Mutations in an antibody Fv against a HicA family toxin

The target is a type II toxin-antitoxin system HicA family toxin from Bacteria.

Target sequence: MARLPVCSGEEAVRAFVRAGWQLARQKGSHLSLTKPGNPNVLTVPLHRELDRGLLRALIRKAGLTVEEFEKLLR

Starting antibody Fv, each chain numbered sequentially from its own first residue: VH: QVQLVESGGGVVQPGRSLRLSCAASGFTVSKYNIHWVRQAPGKGLEWVALIHYIADQKYYADSVKGRFTISRDNSKNTVYLQVNTLRAEDTALYYCARLLDGDSDDSGDGFEYWGQGTLVTVSS VL: QSVLTQPPSVSAAPGQMVTISCSGSSSNLDDESVSWYQHLPGTAPKLLIYDNNKRASGIPDRFSGSKSGTSVTLGITGLQTGDEADYYCGTQDSGKPSWVFGGGTKLTVL

The two are predicted to dock like this:
């Protein structure tokens, strides 16, 4: 399994947008993303460093491998 | 203090274009979402567009989609609304607006900061 | 037009109180935060209430907001002639970053 990167909420959102996710609503420091045809909603805290368990769950909900996500961080 | 100042409005014929500007001070537009809201004469407030600071994601009301383009110039701390193919129903006072700064327990879902507005009149 | 419905007008005498309702579908109001705006002619809209019941900075406590499910109200007590204005409710659209506003309520202070 590829190593899970350390990233901020903003960096993760940029990666998910590159993967075709669209920004939906923001509630305080949390930003929701949706993708047409996908029933999942990604809720990303805009923290300087995302909790690693949360990041892994978000990547899975997005339908990405860790390797694919890491490439989208650039 | 946070200030927003719109400009670029005027009287134009249908089918013409204008570029509206929203100059910001007291904060950087690269770190905040900027919205446009308009009010036609005798009508209520209508949300028009936003540019999200993350990945410059842009969203438009159905009434303007395909005709209006929002953009940002970070070096000038300014957001623009390019209003193309203007119609009579686009006649309105155009505001730019920014939400409250949210904190950990507040969603911050309220437009605290507004400019004075810039008037667009579409008249043949 | 707007998916948020407000009465077109309300009126009351100085010193009295008024409430302004804002209603919409459950998809717009169930878990969404409601904000309220005062719009005086010739000025920019002014935020009164955000997050359903929180007063914006500098707003006197005679302005109050409440939300119970899809039942949303703005309350104004101790009415003053300077309160004569248009009032709008607003919320973020469900599942989108766009916003919707109510059609507005004209308050007349008689």
């Amino acid at each position: 399994m590829a190593r899970l990167p350390v990233c901020s909420g903003e960096e993760a959102v940029r990666a998910f947008v590159r993967a075709g996710w669209q920004l939906a609503r923001q509630k305080g420091s949390h930003l929701s993303l949706t993708k047409p045809g996908n029933p999942n909603v990604l809720t990303v805290p805009l923290h300087r460093e995302l909790d690693r368990g949360l990041l892994r769950a978000l990547i899975r909900k997005a339908g990405l491998t860790v390797e694919e996500f890491e490439k989208l961080l650039r | 203090q946070v200030q927003l100042v719109e400009s670029g409005g005027g009287v134009v014929q249908p089918g013409r274009s204008l570029r509206l500007s929203c100059a910001a001070s007291g904060f950087t537009v690269s770190k905040y979402n900027i919205h446009w809201v308009r009010q036609a004469p005798g009508k209520g407030l209508e949300w028009v567009a936003l540019i999200h600071y993350i990945a410059d994601q842009k969203y438009y009301a159905d009434s303007v989609k395909g005709r209006f383009t929002i953009s940002r110039d970070n070096s000038k701390n300014t957001v623009y609304l390019q209003v193309n193919t203007l119609r009579a129903e686009d006649t309105a006072l155009y505001y730019c607006a920014r939400l409250l700064d949210g904190d950990s327990d507040d969603s911050g879902d309220g437009f605290e900061y507004w400019g004075q507005g810039t008037l667009v009149t579409v008249s043949s | 037009q707007s998916v948020l419905t407000q009465p077109p007008s309300v009126s009351a005498a100085p010193g009295q109180m008024v409430t302004i309702s804002c209603s919409g579908s459950s998809s717009n109001l169930d878990d969404e935060s409601v904000s309220w705006y005062q719009h005086l002619p010739g000025t920019a809209p002014k935020l009164l209430i955000y997050d359903n019941n929180k007063r914006a900075s500098g707003i006197p406590d005679r302005f109050s907001g409440s939300k119970s499910g899809t039942s949303v109200t703005l309350g104004i007590t101790g009415l003053q002639t300077g309160d004569e204005a248009d009032y709008y409710c607003g919320t973020q659209d469900s599942g989108k970053p766009s916003w919707v506003f109510g059609g507005g309520t004209k308050l007349t202070v008689l």

Every structure described here is a computed model, and every reported effect on binding comes from a computational score of the interface, not from an experiment.

Round one combined two mutations in the starting design: heavy-chain isoleucine 54 to methionine, in CDR-H2, and light-chain glycine 95 to tyrosine, in CDR-L3. The starting design had no reliably modelled placement on the target, so no contacts can be assigned to either original residue. The double variant was predicted to bind the target worse, and the starting design remained the template. The variant could not be placed with confidence either, so the contacts do not explain the result.

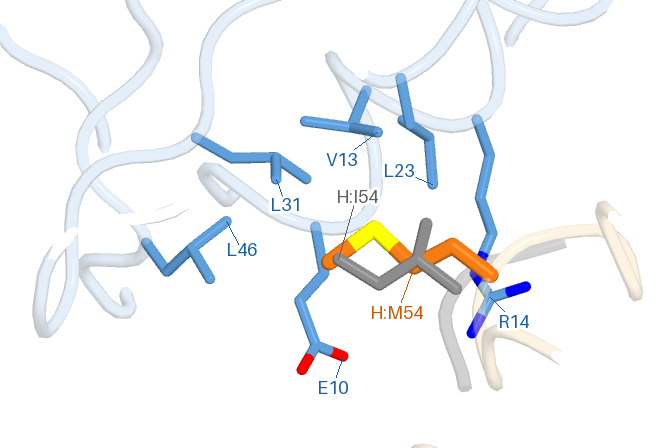
Heavy-chain isoleucine 54 to methionine, with the old side chain in gray, the new one in orange and target residues Glu10, Val13, Arg14, Leu23, Leu31 and Leu46 in blue. Only one of the repeated predictions is pictured each time, with dashes for its possible hydrogen bonds; some don't hold up in repeat predictions, and the text doesn't count them.

Round two tested a single mutation at the same CDR-H2 position, heavy-chain isoleucine 54 to alanine, again with no dependable contacts for the original residue. With alanine introduced, the predicted affinity of the binder for the target fell, and the template was unchanged. Alanine keeps the nonpolar character of isoleucine but gives up most of its bulk, which may be why it did less well. Without a trustworthy pose, that remains a tentative reading.

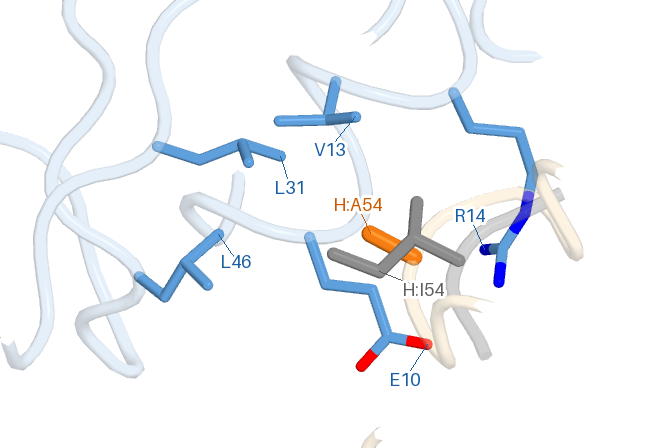
Heavy-chain isoleucine 54 to alanine, drawn with target residues Glu10, Val13, Arg14, Leu31 and Leu46.

Round three changed two heavy-chain loops together: histidine 52 to serine in CDR-H2 and serine 107 to glutamine in CDR-H3. Neither original residue had a contact that could be trusted in the template. When the pair was introduced, binding to the target was predicted to weaken, and the starting design was kept once more. The model of the variant was equally uncertain, so the loss cannot be traced to particular contacts or divided between the two mutations.

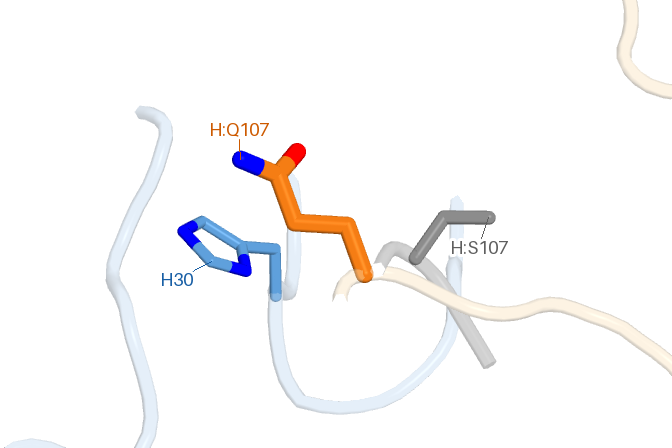
Heavy-chain serine 107 to glutamine, with the old binder laid onto the new pose and target residue His30 drawn.

Round four introduced three mutations: heavy-chain tyrosine 53 to glutamine in CDR-H2, heavy-chain aspartate 105 to glutamate in CDR-H3, and light-chain serine 94 to glutamate in CDR-L3. The contacts of the original residues were still unknown. In simulations of the complex, the triple variant was predicted to bind more favorably than the template, and it became the new template. Heavy-chain Gln53 now lay within light contact of the target's Glu10, Arg14, Gln26 and Leu46, while the two new glutamates held no lasting contact. A polar glutamine plausibly suits this largely polar and charged surroundings, but the mutations were not tested separately.

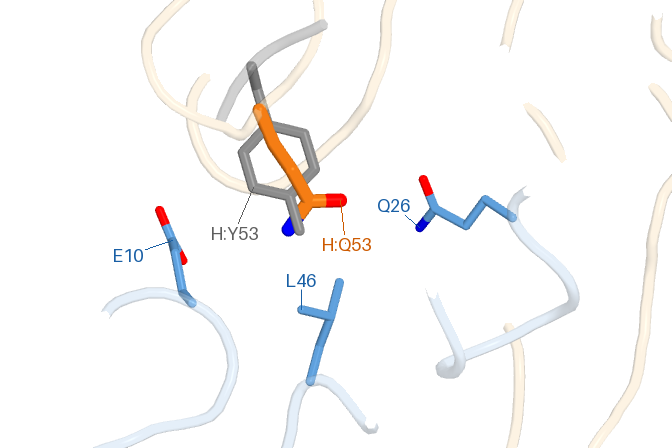
Heavy-chain tyrosine 53 to glutamine, drawn with target residues Glu10, Gln26 and Leu46.

Round five made one mutation, heavy-chain alanine 55 to leucine in CDR-H2. In the template, Ala55 only grazed the target's Arg14, in a helix. The mutation was predicted to make binding stronger, and leucine was carried forward. Heavy-chain Leu55 packed against both Arg14 and Val17 of that helix. The likely reason is size: the larger nonpolar side chain covers target surface that alanine is too short to reach.

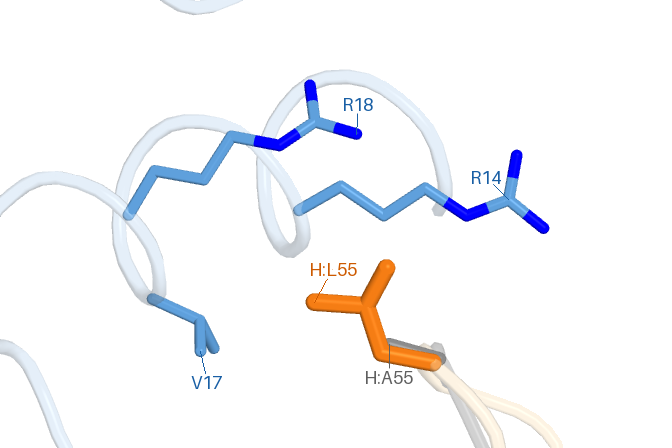
Heavy-chain alanine 55 to leucine, drawn with target residues Arg14, Val17 and Arg18.

Round six combined heavy-chain leucine 55 to alanine, heavy-chain aspartate 109 to tyrosine in CDR-H3, and light-chain glutamine 92 to lysine in CDR-L3. In the template, Leu55 packed on the target's Arg14 and Val17, Asp109 lay lightly against Lys27 and its neighbors Gln26 and Gly28, and the side chain of light-chain Gln92 hydrogen-bonded to the backbone of Gln26. The triple variant was predicted to bind the target far worse, so the template stood. Its placement on the target was no longer reliable. Alanine 55 had been compatible with a confident pose before round five, so the other two mutations probably contributed. One removes a negative charge near the target's Lys27, but the shares remain unresolved.

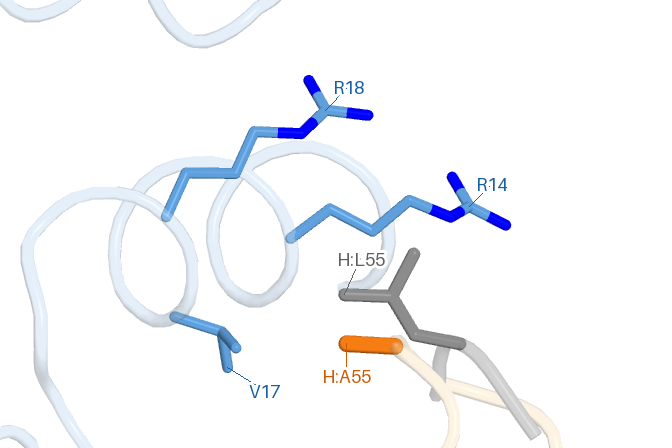
Heavy-chain leucine 55 to alanine, drawn with target residues Arg14, Val17 and Arg18.

Round seven altered two light-chain loops: serine 33 to aspartate in CDR-L1 and glycine 95 to asparagine in CDR-L3. Ser33 had a slight contact with the target's Lys27, and Gly95 with Leu23 and Ala24. With both mutations introduced, the predicted affinity for the target held steady, and the template was retained. The new residues touched the same target residues just as lightly. Aspartate has the charge to pair with Lys27, yet no salt bridge appeared in this model, which fits the flat result.

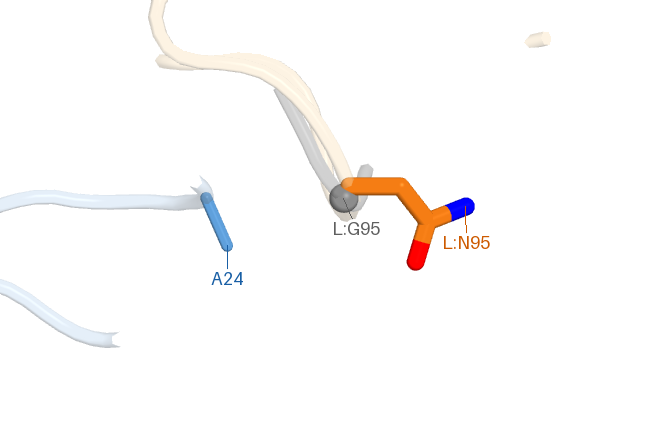
Light-chain glycine 95 to asparagine, drawn with target residue Ala24.

Round eight changed neighboring CDR-H3 residues, heavy-chain serine 107 to tyrosine and glycine 108 to histidine. In the template, Ser107 packed on the target's Lys27 and formed a backbone-to-backbone hydrogen bond with Gly28, while Gly108 lay lightly against Gly28. When the pair was introduced, binding was predicted to weaken greatly, and the template did not change. A confident pose was lost. Two much larger side chains may be hard to accommodate where small residues met the target's loop, though the pair cannot be separated.

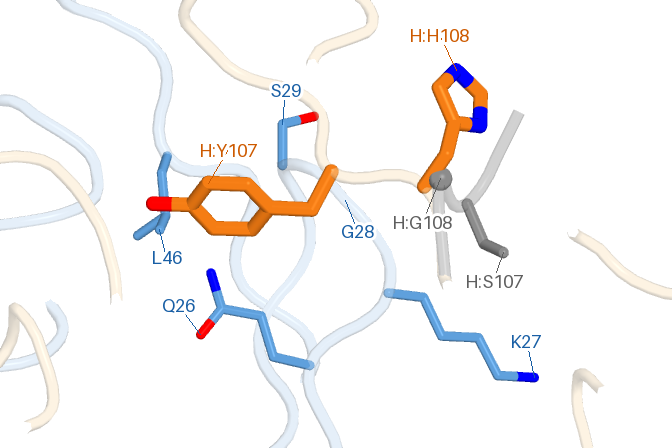
Heavy-chain serine 107 to tyrosine and glycine 108 to histidine, with the variant laid onto the earlier design's pose and target residues Gln26, Lys27, Gly28, Ser29 and Leu46 drawn.

Round nine paired heavy-chain aspartate 103 to glutamate in CDR-H3 with light-chain aspartate 31 to histidine in CDR-L1. Asp103 brushed the target's Ser29, and Asp31 had no lasting contact. In simulations of the complex, the variant was predicted to bind as favorably as the template, which was kept. Glu103 still brushed Ser29, and His31 gained a slight contact with Arg25. Elsewhere, heavy-chain Ser107 lost its packing on Lys27. The first mutation conserved charge and the second added little contact, consistent with no net change.

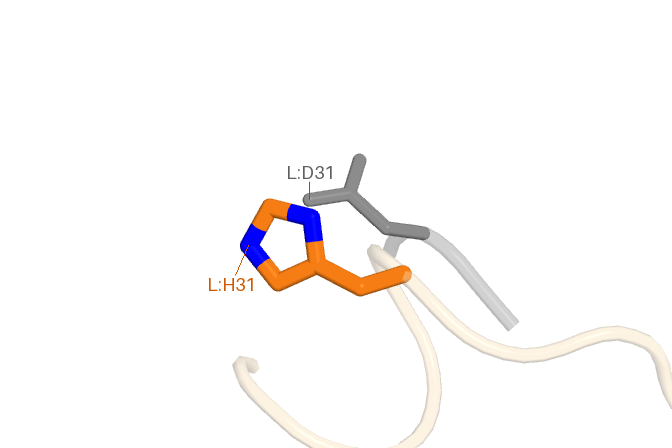
Light-chain aspartate 31 to histidine, with no target residue close enough to be drawn.

Round ten returned to light-chain serine 33 to aspartate, now with light-chain proline 97 to phenylalanine in CDR-L3. Ser33 touched the target's Lys27 lightly, and Pro97 packed on Leu23. Together the mutations were predicted to make binding stronger, and both entered the template. Asp33 now formed a salt bridge with Lys27, and Phe97 spread across Leu23, Ala24, Arg25, Gln26 and Leu31. The broad aromatic side chain probably helped by covering more of the target's strands. Asp33 had brought no gain in round seven, but its share here was not isolated.

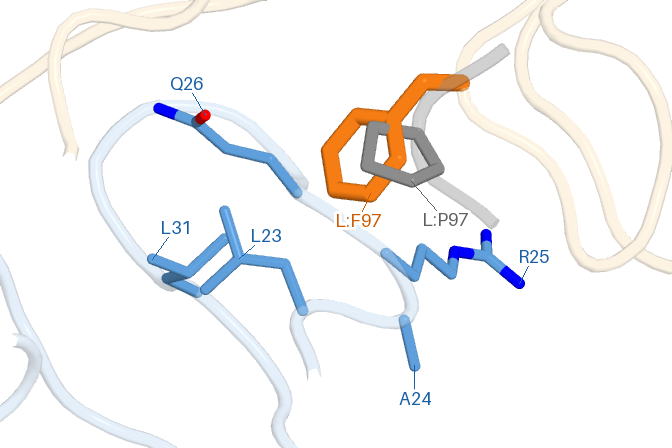
Light-chain proline 97 to phenylalanine, drawn with target residues Leu23, Ala24, Arg25, Gln26 and Leu31.

Round eleven joined heavy-chain serine 104 to proline in CDR-H3 with light-chain glutamine 92 to phenylalanine and aspartate 93 to glycine in CDR-L3. Ser104 lightly touched the target's His47, Gln92 lightly touched Gln26, and Asp93 had no steady contact. The triple variant was predicted to bind the target better and became the template. Pro104 packed on His47, whereas Phe92 gained nothing over Gln92 and Gly93 stayed out of contact. The side chain of light-chain Lys96 gained a hydrogen bond to the backbone of Leu23, while a hydrogen bond from the backbone of light-chain Asp31 to Arg25 disappeared. Proline's extra nonpolar surface may have helped, but the three mutations came together.

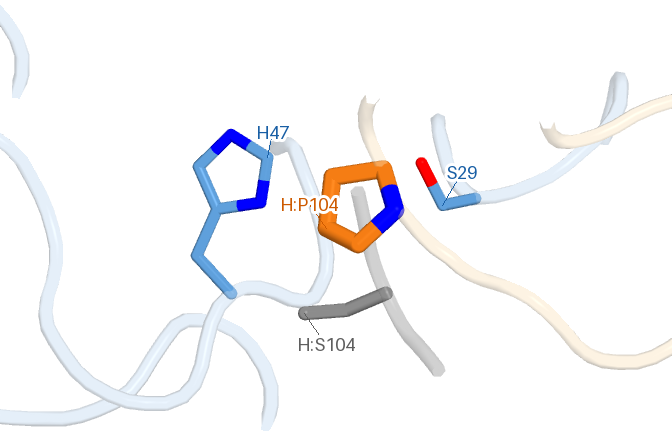
Heavy-chain serine 104 to proline, with the old binder laid onto the new pose and target residues Ser29 and His47 drawn.

Round twelve combined heavy-chain glutamine 57 to isoleucine in CDR-H2 with light-chain tryptophan 99 to tyrosine in CDR-L3. Gln57 packed on the target's Leu23, and Trp99 had no steady contact. With both introduced, the predicted affinity fell sharply, and the template was preserved. Ile57 still packed on Leu23, and Tyr99 made no steady contact, so the mutated positions themselves do not explain the loss. The visible damage was in CDR-H3: Pro104 no longer packed on His47, Ser107 on Gly28, or Asp109 on Lys27, although Ser107 gained a backbone-to-backbone hydrogen bond with Gly28.

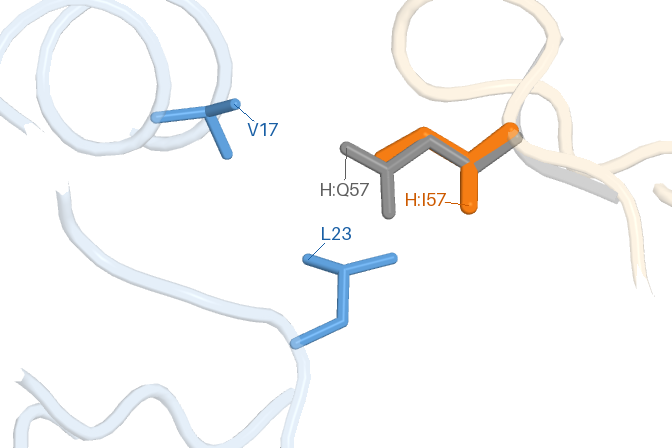
Heavy-chain glutamine 57 to isoleucine, drawn with target residues Val17 and Leu23.

Round thirteen paired heavy-chain lysine 31 to arginine in CDR-H1 with heavy-chain isoleucine 54 to glycine in CDR-H2. Lys31 lightly touched the target's Glu10, while Ile54 packed on Glu10, Val13 and Leu23. When the pair was introduced, binding was predicted to weaken greatly, and the template was left as it was. Gly54 kept only slight contacts with Glu10 and Arg14, and Arg31 sat close to the like-charged Arg48. Heavy-chain Leu55 shifted its packing from Val17 to Val13 and Leu23, Gln53 gained a hydrogen bond to Gln26, and His52 lost its packing on Leu31. Losing the nonpolar side chain at position 54 is a likely cause, with charge repulsion possibly adding to it.

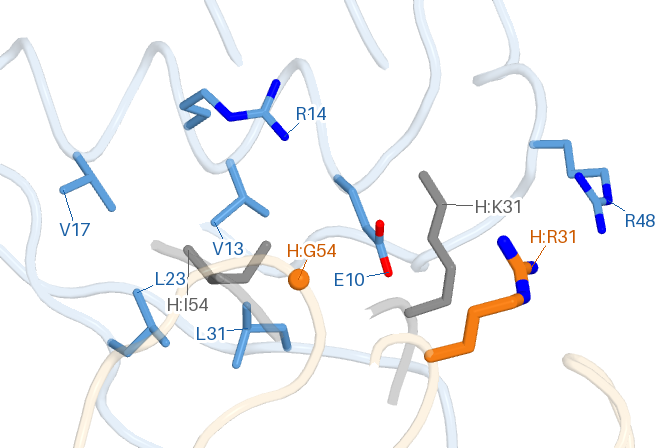
Heavy-chain isoleucine 54 to glycine and lysine 31 to arginine, drawn with target residues Glu10, Val13, Arg14, Val17, Leu23, Leu31 and Arg48.

Round fourteen brought together three heavy-chain mutations: glutamine 57 to tryptophan in CDR-H2, and proline 104 to threonine and glycine 108 to asparagine in CDR-H3. Gln57 packed on the target's Leu23, Pro104 on His47, and Gly108 lightly touched Gly28. In simulations of the complex, the variant was predicted to bind far less favorably than the template, which again stayed in place. Trp57 packed more widely, on Val17, Gln22 and Leu23, but Thr104 only skimmed Ser29 and His30, and Asn108 had no steady contact. Hydrogen bonds from Gln53 to Glu10 and from the side chain of light-chain Lys96 to the backbone of Leu23 were also lost. Ser107 exchanged packing on Gly28 for packing on Lys27. The wider contact of tryptophan evidently did not compensate, though no single mutation can be blamed.

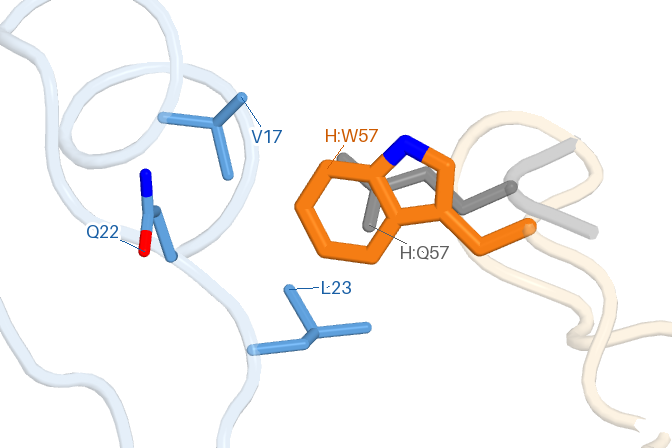
Heavy-chain glutamine 57 to tryptophan, drawn with target residues Val17, Gln22 and Leu23.

Round fifteen combined heavy-chain leucine 55 to methionine in CDR-H2 with light-chain asparagine 52 to glycine in CDR-L2. Leu55 packed on the target's Val17, and Asn52 had no steady contact. The pair was predicted to make binding stronger, and it was carried forward. Met55 packed on both Arg14 and Val17, while Gly52 remained out of contact. A salt bridge between light-chain Glu32 and Arg25 was lost. Methionine's long, flexible nonpolar side chain plausibly suits this helix, but the contribution of Gly52 is unknown.

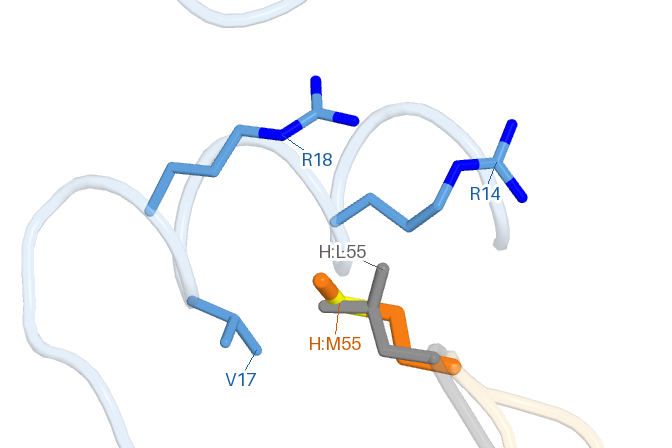
Heavy-chain leucine 55 to methionine, drawn with target residues Arg14, Val17 and Arg18.

Round sixteen combined heavy-chain asparagine 33 to aspartate in CDR-H1 with light-chain phenylalanine 92 to asparagine and phenylalanine 97 to tryptophan in CDR-L3. Asn33 hydrogen-bonded to the target's Gln26, Phe92 touched Gln26 lightly, and Phe97 packed across Leu23, Ala24, Arg25, Gln26 and Leu31. The triple variant was predicted to bind the target far worse, and the template was not replaced. Its pose was no longer dependable. Two of the mutations altered well-engaged residues, one by adding charge and the other by enlarging an aromatic side chain, but their effects cannot be separated.

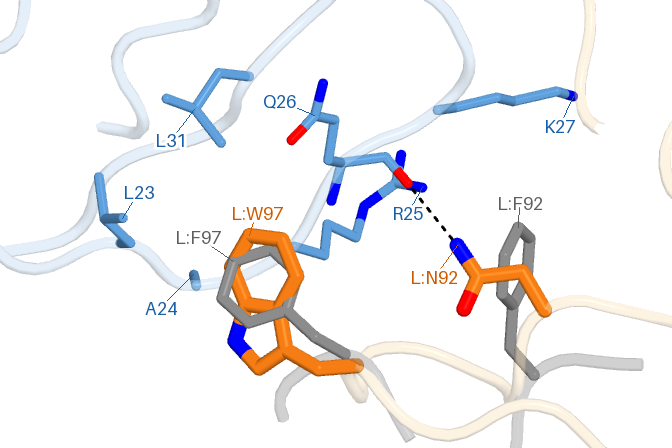
Light-chain phenylalanine 97 to tryptophan and phenylalanine 92 to asparagine, drawn with target residues Leu23, Ala24, Arg25, Gln26, Lys27 and Leu31.

The best design overall was therefore the one from round fifteen. It was predicted to bind far better than the starting design, with a confidently modelled interface.

Final antibody Fv: VH: QVQLVESGGGVVQPGRSLRLSCAASGFTVSKYNIHWVRQAPGKGLEWVALIHQIMDQKYYADSVKGRFTISRDNSKNTVYLQVNTLRAEDTALYYCARLLDGDPEDSGDGFEYWGQGTLVTVSS VL: QSVLTQPPSVSAAPGQMVTISCSGSSSNLDDEDVSWYQHLPGTAPKLLIYDGNKRASGIPDRFSGSKSGTSVTLGITGLQTGDEADYYCGTFGEGKFSWVFGGGTKLTVL

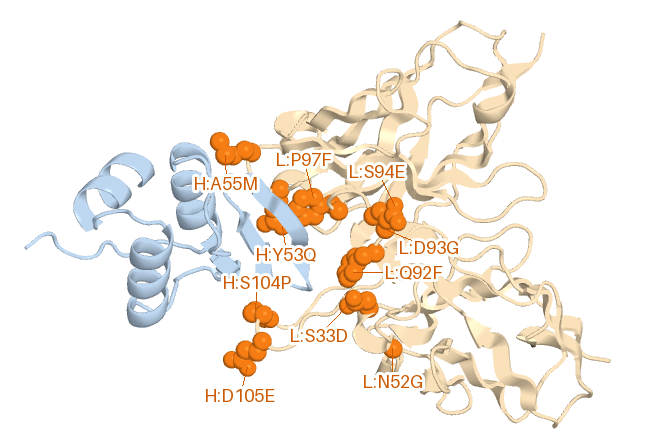
The whole final complex, with the target in pale blue, the binder in pale orange and the side chains that differ from the start as orange spheres.

Taken together, the predictions favor a binder that covers the target's nonpolar helix and strand surface while matching the polar and charged groups around it. In CDR-H2, heavy-chain position 54 favors isoleucine, which packs on Glu10, Val13 and Leu23; methionine, alanine and glycine all accompanied losses, although only alanine was tested alone. Position 55 wants a long nonpolar side chain against Arg14 and Val17. Leucine improved on alanine by itself, and methionine did better still alongside a second mutation. Position 57 is best left as glutamine on Leu23, since isoleucine and tryptophan both kept that contact yet appeared in much weaker combinations. Histidine 52, which packs on Leu23 and Leu31 and hydrogen-bonds to Gln26, also looks worth keeping, as does asparagine 33 in CDR-H1, which hydrogen-bonds to Gln26; each was replaced only in combination.

In CDR-H3, the predictions favor small residues at 107 and 108, proline at 104 and aspartate at 109, near the target's Lys27 to Ser29 and His47. Larger side chains at 107 and 108 are best avoided, with the caution that they were never tested alone. On the light chain, phenylalanine 97 offers broad aromatic cover over Leu23 to Gln26 and Leu31, aspartate 33 can pair with Lys27, and lysine 96 can hydrogen-bond to the backbone of Leu23. Added contact at one position was no guarantee of a better prediction when contacts elsewhere were lost, so a new side chain should be judged by the whole interface it leaves behind.